# An antibody meets the B5 domain

Let's begin with a histidine. It sits on a helix of our target, the B5 domain of the phenylalanine--tRNA ligase beta subunit from Nitrobacter winogradskyi, and both chains of our antibody Fv, VH and VL, gather around it. Every structure and effect here comes from computer prediction, with no experiment to confirm it.

Here is the target: PEDRVIDFPLSEIKRLAAIDVPLVEVRRILGHLGFMVAGSGPVVKVAIPTWRTDVQGKADLVEEIVRIVGVDKVPM

And here is our starting design: VH: EVKLEESGGGLVQPGGSMKLSCVASGFTSSFFFMNWVRQSPEKGLEWVAEIMIADDDDVTYYAESVKGRFTISSDKSKRSVYLQMNNLRAEDTGIYFCSLIYNQLEYWGQGTLVTVSS VL: QAVVTQESALTTSPGETVTLTCRSSTGAGTNALLANWVQEKPDHLFTGLIGGTSKRNPGVPARFSGSLIGDKAALTITGAQTDDEAIYFCALLQGTYWVFGGGTKLTVL

Predicted complex (target, then binder):
């Protein structure tokens, strides 16, 4: 099966989750999760692994990034 | 088959320097991660550094215990990653492994021993 | 920095299902975990098992699976074999740091 590719505006992270995540950290997180990120502009292309049928759109990508960045982390 | 081979370990005095090398073969990608991880009896496995290799720029990350003393770098033409270790301490003693993470797949080398002793 | 905790030792029998766990001291829930699992056999032979929490390396038997359970990353061996006797480490991505657990020694009797 062919990989799905989503056009991902980096501004969606700020718009949907109210946090700033640099592109380099987006690449690192998504890379370790099995996604491929191409481009360096305000909109990047993200190739979705064929087994991640739960990732269908931009909002799903934001959710993946935010859960690893840990917006709810508090000092213990 | 992916293969990793570390080299450059040995005996060094506290305060000394040493450079480790890791040669990777058997894969083709312009986007991957290389890591150095060390093992000691006292601390078990300890992550040391990561380099994210991409078409644009390589990005490096370091464990707090080695920041300012160790530098991870790459030579893409040789498919090699290096760990320059300066101001070595006894606590840096251990077996140093390189690992490759490519498309979530993780491969390890056989390790190279670094002993920091007077 | 965060401390990653694993069971120090577990014993199982051939054919049994065993689950090894991996938890961060930060108290992060399952959705905040990104875990890699590696196996160590003598002499310091490390084999990657699971990357990105659930992706099995090529050549790793299907009896190995990775998941998130509660506040922990988990490695499950369904139908353990004597050859699975080894030390298993997890590494969790915590902020910008990878943090390894202390390893679980699995004995198969």
């Amino acid at each position: 099966p062919e990989d799905r590719v989503i056009d991902f505006p980096l501004s969606e992270i700020k718009r949907l989750a109210a946090i700033d995540v640099p592109l380099v950290e987006v690449r690192r997180i998504l890379g370790h999760l099995g996604f491929m990120v191409a481009g360096s502009g305000p909109v990047v292309k993200v190739a979705i692994p064929t087994w991640r049928t739960d990732v269908q759109g931009k909002a799903d990508l934001v959710e993946e990034i935010v859960r690893i960045v840990g917006v709810d982390k508090v000092p213990m | 088959e992916v293969k990793l081979e570390e080299s450059g370990g040995g005996l060094v005095q506290p305060g000394g320097s040493m450079k480790l090398s890791c040669v990777a073969s058997g894969f083709t990608s312009s986007f991957f991660f290389m890591n150095w991880v060390r093992q000691s009896p006292e601390k078990g496995l300890e992550w040391v550094a990561e380099i994210m290799i991409a078409d644009d720029d390589d990005v490096t990350y370091y464990a707090e215990s080695v920041k300012g003393r160790f530098t991870i770098s790459s030579d893409k033409s040789k498919r090699s990653v290096y760990l320059q270790m300066n101001n070595l301490r006894a606590e840096d003693t251990g077996i140093y492994f390189c690992s490759l993470i490519y498309n979530q797949l993780e491969y390890w080398g056989q390790g190279t021993l670094v002993t920091v002793s007077s | 920095q965060a401390v990653v905790t694993q069971e120090s030792a577990l014993t199982t029998s051939p054919g049994e299902t065993v689950t090894l766990t991996c938890r961060s001291s930060t108290g992060a829930g399952t959705n905040a975990l990104l875990a890699n699992w590696v196996q160590e056999k003598p002499d310091h032979l490390f084999t990657g098992l699971i990357g990105g929490t659930s992706k099995r390396n090529p050549g790793v038997p299907a009896r190995f699976s990775g998941s998130l359970i509660g506040d922990k990353a988990a490695l499950t061996i369904t139908g353990a074999q004597t050859d699975d006797e080894a030390i298993y480490f997890c590494a969790l991505l915590q902020g910008t740091y990878w943090v390894f657990g202390g390893g679980t020694k699995l004995t198969v009797l």

We number each chain sequentially, without an antibody scheme, so our histidine is target His32. VH Phe33, VH Ile101, VL Leu34 and VL Trp98 rest against it, while VH Glu50 hydrogen-bonds to it and forms a salt bridge with target Arg28. Each mutant builds on the running best.

## CDR-L1 and the loops around the histidine

Once VL Leu33Phe is adopted, the antibody is predicted to bind more tightly. The leucine, in CDR-L1, only grazes target Arg67 and Ile68, whereas the phenylalanine hydrogen-bonds to Arg67 through its backbone. VL Leu93 also settles against target His32 and VL Gly95 bonds to the backbone of target Ile68, though VH Phe31 leaves target Met36. Perhaps the ring helps indirectly, by adjusting how the loops sit. This becomes the running best.

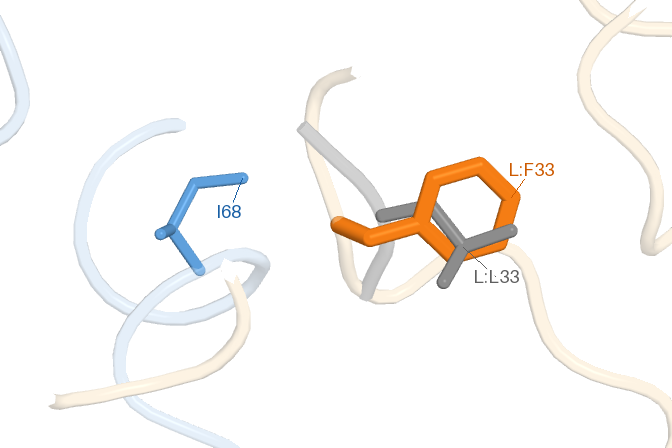
VL Leu33Phe beside target Ile68, with the old side chain gray, the new one orange and the target blue. Here and below, any dashes link polar atoms that lie close in one sampled model; the discussion ignores those that don't recur across predictions.

With VH Phe33Tyr + VH Gln104His + VL Gln94His, predicted affinity falls sharply. Beforehand, VH Phe33 covers target Arg28, Gly31 and His32, VH Gln104 bonds to the backbone of target Leu33, and VL Gln94 brushes target Ile68. Afterward, the antibody cannot be placed reliably, so we can't say which swap does the damage. We drop all three.

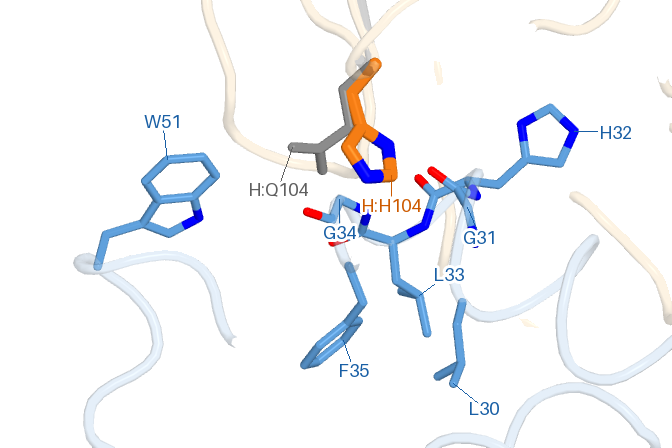
VH Gln104His, overlaid on the earlier design's pose, near target Leu33, Gly34 and Trp51.

Relative to the running best, VH Phe33Trp + VL Phe33Tyr + VL Gly95Ser makes the modelled interaction much weaker. The tryptophan, in CDR-H1, keeps target Gly31 and His32 but loses Arg28, and the tyrosine gives up the backbone bond to target Arg67. The serine adds a hydrogen bond to target Lys73, without rescuing the mutant. A bulkier ring may fit this helix poorly, though no swap is isolated here.

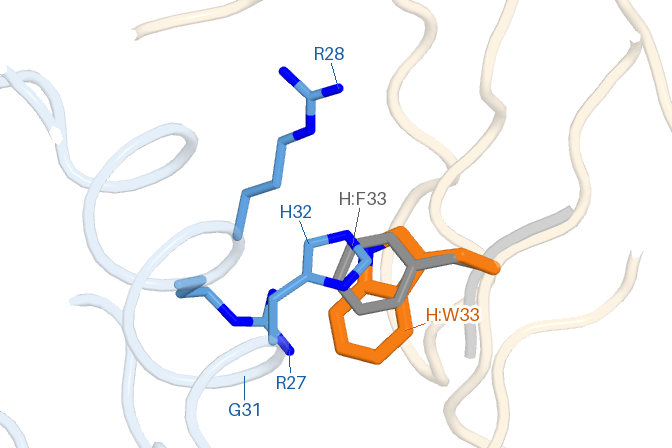
VH Phe33Trp against target Arg27, Arg28, Gly31 and His32.

With VL Leu34Ile in place, the antibody is expected to bind as before. Both isomers nestle against target His32, Leu33 and Ile68, suggesting that this largely hydrophobic patch accepts either branching pattern. We keep leucine.

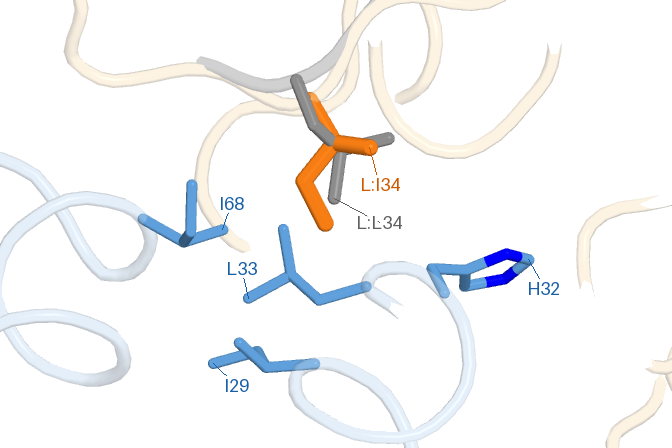
VL Leu34Ile among target Ile29, His32, Leu33 and Ile68.

The VL Asn31Thr mutant's predicted affinity is about unchanged. Either residue bonds to target Arg67 through its backbone, which probably explains why the swap matters so little. The running best stands.

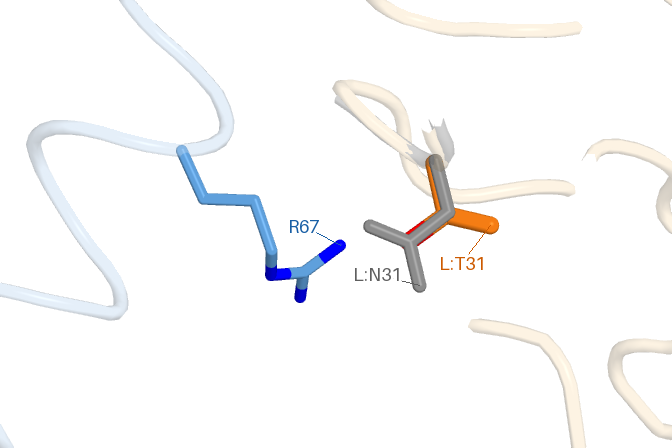
VL Asn31Thr next to target Arg67.

## CDR-H2, CDR-L1 and the target's arginines

Compared with the running best, VH Ala54Gln + VL Asn31Thr makes the computed interaction stronger. In CDR-H2, alanine scarcely reaches target Arg27, while the longer, polar glutamine hydrogen-bonds to it. The threonine keeps the backbone bond to target Arg67. Since threonine alone is neutral, we suspect the glutamine or the combination, though the new bond need not be the cause. Both swaps carry forward.

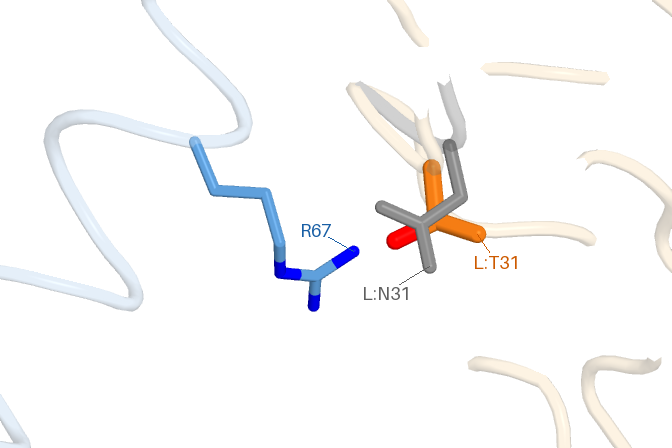
The VL Asn31Thr swap of this pair, with target Arg67.

Once VL Leu34Pro goes in, the antibody is predicted to bind far more loosely. Proline holds on to target Leu33 but loses His32 and Ile68. Next door, VL Phe33 loses its backbone bond to target Arg67, although VL Ala32 now touches that arginine. The compact, rigid ring likely both underfills the patch and bends the loop, and we discard it.

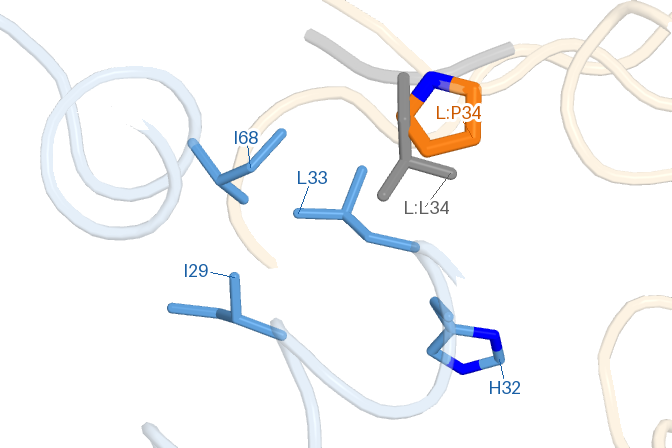
VL Leu34Pro facing target Ile29, His32, Leu33 and Ile68.

For VH Gln54Gly, modelled affinity is roughly maintained. The hydrogen bond to target Arg27 disappears, as does the salt bridge from VH Asp56 to the same arginine. So these polar links seem dispensable, and the contacts don't really explain the earlier gain. Glutamine stays.

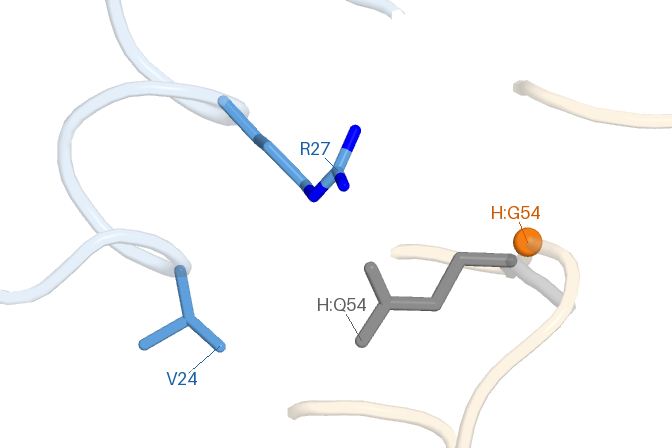
VH Gln54Gly near target Val24 and Arg27.

## CDR-L3 and its partners

Against the running best, VH Gln54His + VL Gly95Leu makes the predicted interaction weaker. The histidine leans on target Arg27 and bonds to the backbone of target Val37. The leucine trades glycine's backbone bond with target Ile68 for one with Arg28, and touches Ile29. Meanwhile, VH Asp56 parts from target Arg27, and VL Thr31 loses its bond to target Arg67. Extra bulk may shift CDR-L3, but either swap could be responsible, and neither is kept.

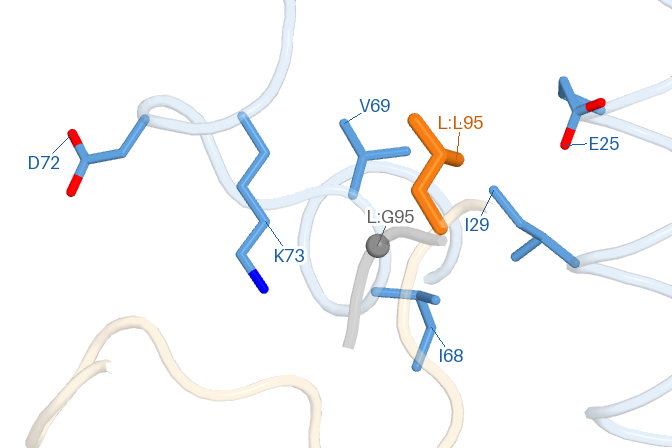
VL Gly95Leu with target residues including Ile29, Ile68 and Lys73.

With VL Leu93Val + VL Thr96Asn + VL Tyr97Ser, the antibody is expected to bind much more loosely. The shorter valine no longer reaches target His32, the serine loses tyrosine's faint touch on target Asp72, and the asparagine preserves the backbone bond to target Arg28. VL Thr31 and VL Phe33 both lose their bonds to target Arg67, so CDR-L3 may help to brace CDR-L1. We leave this mutant behind.

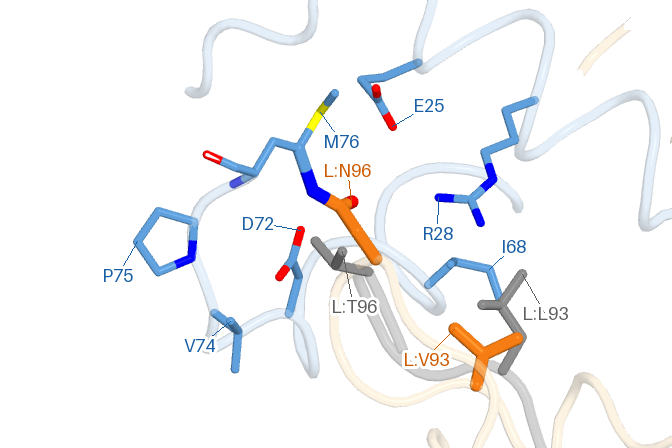
VL Thr96Asn and VL Leu93Val near target Arg28, Ile68 and Asp72.

## CDR-H3 and the acids of CDR-H2

The computed affinity of VH Glu50Gln + VH Asp56Lys + VH Gln104Glu drops steeply. In the running best, VH Glu50 and VH Asp56 pair with target Arg28 and Arg27, and VH Gln104 bonds to the target backbone. The mutant neutralizes one acid, reverses the other's charge and puts a new acid in CDR-H3. A charge mismatch is plausible, but there is no trustworthy structure to check it against. Nothing carries forward.

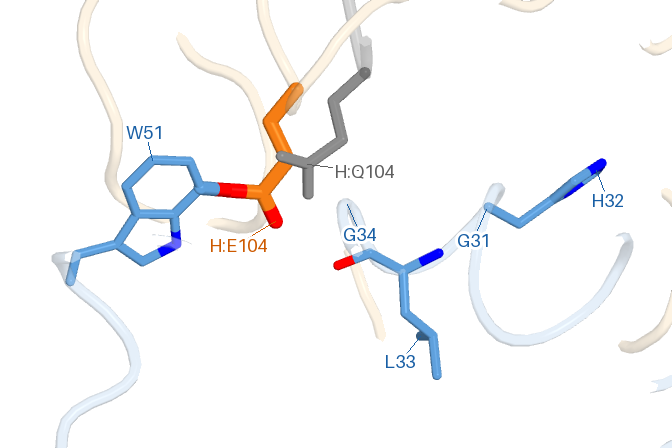
VH Gln104Glu with target His32, Leu33, Gly34 and Trp51.

Relative to the running best, VH Tyr102His + VH Asn103Arg + VH Gln104Ala strengthens the predicted interaction. Neither the tyrosine nor the asparagine has a lasting contact. Now the histidine skims target Met36, while the arginine forms a salt bridge with target Asp3, bonds to the backbone of Gly34 and lies along Met36. The alanine gives up glutamine's bond to target Leu33. Elsewhere, VH Phe31 regains target Met36, and VL Gly95 loses its bond to target Ile68. Reaching new surface probably helps, though the swaps share the credit. This is our new running best.

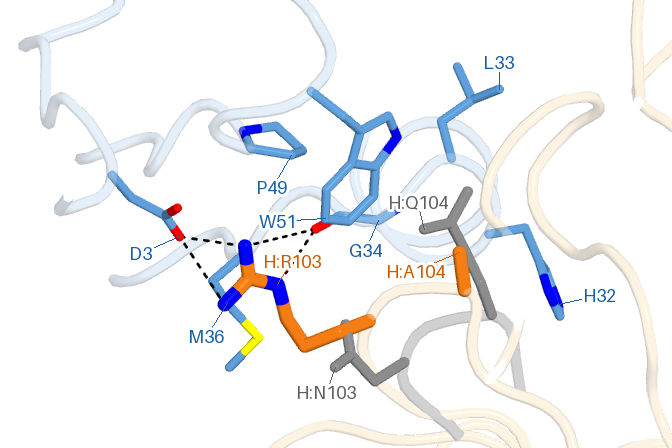
VH Gln104Ala and VH Asn103Arg beside target Asp3, Gly34, Met36 and Trp51.

Put in VH Arg103Leu, and the antibody is predicted to bind about as before. Leucine loses the salt bridge and the hydrogen bond but still covers target Met36. VH Tyr61 also returns to target Glu25, and VL Gly95 to target Ile68. Either packing matters more than charge here, or those recovered contacts compensate. We keep arginine.

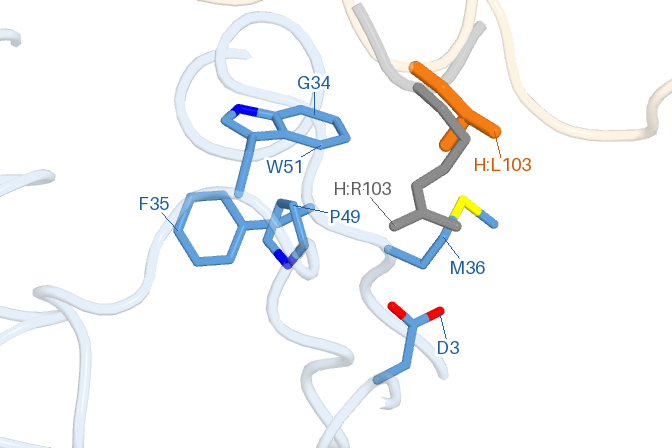
VH Arg103Leu near target Asp3, Gly34 and Met36.

## The histidine's neighbors and the CDR-L1 edge

The VH Ile101Val mutant's expected affinity holds about steady. Valine is a carbon smaller yet still sits against target His32, so that carbon apparently adds little. Isoleucine remains.

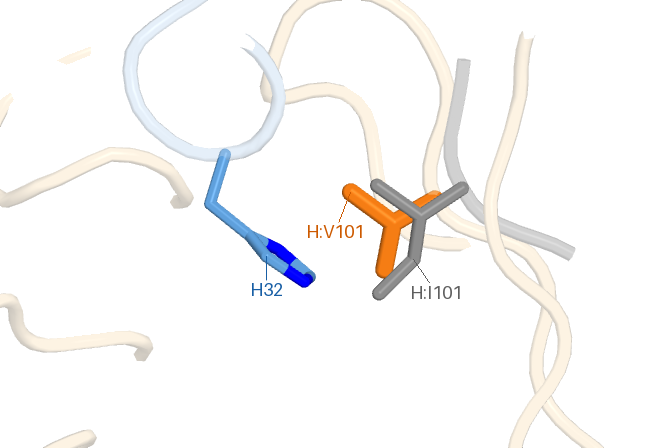
VH Ile101Val against target His32.

Compared with the running best, VH Phe33Thr + VL Phe33Leu makes the modelled interaction far weaker. Threonine touches target His32 but no longer spans Arg28 and Gly31, and VH Phe31 slips off target Arg27 and Gly31. The leucine keeps the backbone bond to target Arg67, so that bond doesn't require a ring. The lost packing points toward VH, but the VL swap also reverses an earlier gain. We take neither.

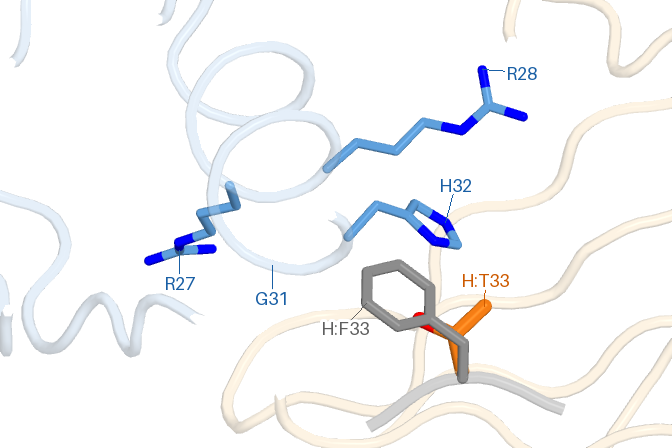
VH Phe33Thr facing target Arg27, Arg28, Gly31 and His32.

Once VL Thr31Ser is made, the antibody is predicted to bind much as before. The backbone bond to target Arg67 fades to a glancing contact, suggesting that this bond alone contributes little. Threonine stays.

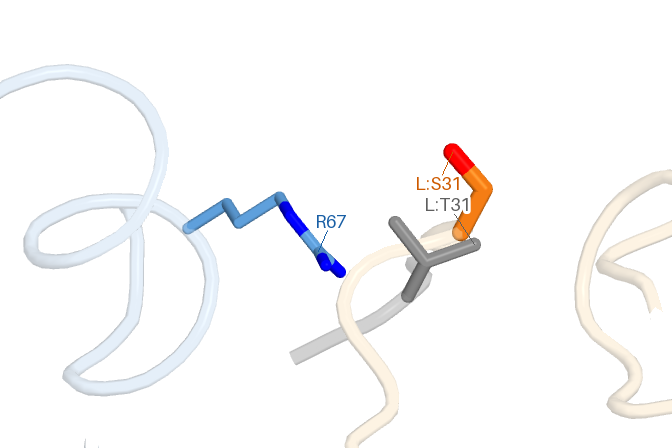
VL Thr31Ser beside target Arg67.

## The whole interface

Our overall best carries VH Ala54Gln + VH Tyr102His + VH Asn103Arg + VH Gln104Ala + VL Asn31Thr + VL Leu33Phe. It is predicted to bind far better than the start, with a confidently modelled interface.

Here is its sequence: VH: EVKLEESGGGLVQPGGSMKLSCVASGFTSSFFFMNWVRQSPEKGLEWVAEIMIQDDDDVTYYAESVKGRFTISSDKSKRSVYLQMNNLRAEDTGIYFCSLIHRALEYWGQGTLVTVSS VL: QAVVTQESALTTSPGETVTLTCRSSTGAGTTAFLANWVQEKPDHLFTGLIGGTSKRNPGVPARFSGSLIGDKAALTITGAQTDDEAIYFCALLQGTYWVFGGGTKLTVL

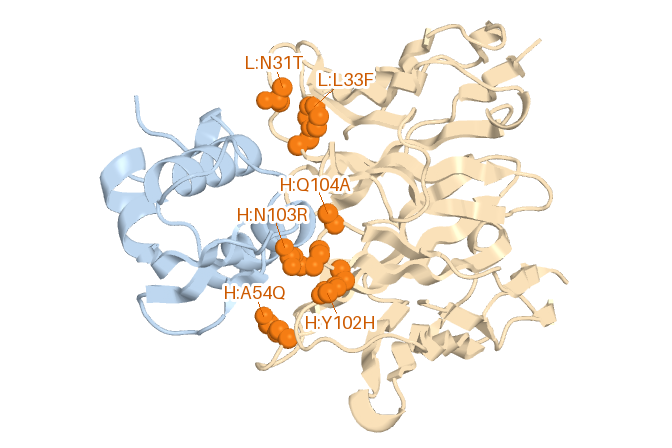
The final complex, with the target pale blue, the antibody pale orange and the side chains that differ from the start as orange spheres.

So what does this target want? The predictions favor a hydrophobic collar around target His32, built from VH Phe33, VH Ile101, VL Leu34, VL Leu93 and VL Trp98. Isoleucine serves equally at VL 34, as does valine at VH 101. They prefer phenylalanine to leucine at VL 33, and the best designs all keep an acid, VH Glu50, facing target Arg28. At VH 103, they accept arginine or leucine, both of which reach target Met36. VH 54 takes glutamine or glycine, and VL 31 takes several small polar residues.

The clearest thing to avoid is proline at VL 34. The predictions also discourage replacing VH Phe33, stripping the acids from CDR-H2, enlarging VL Gly95 and trimming the side chains of CDR-L3, although each of those warnings rests on swaps made in combination.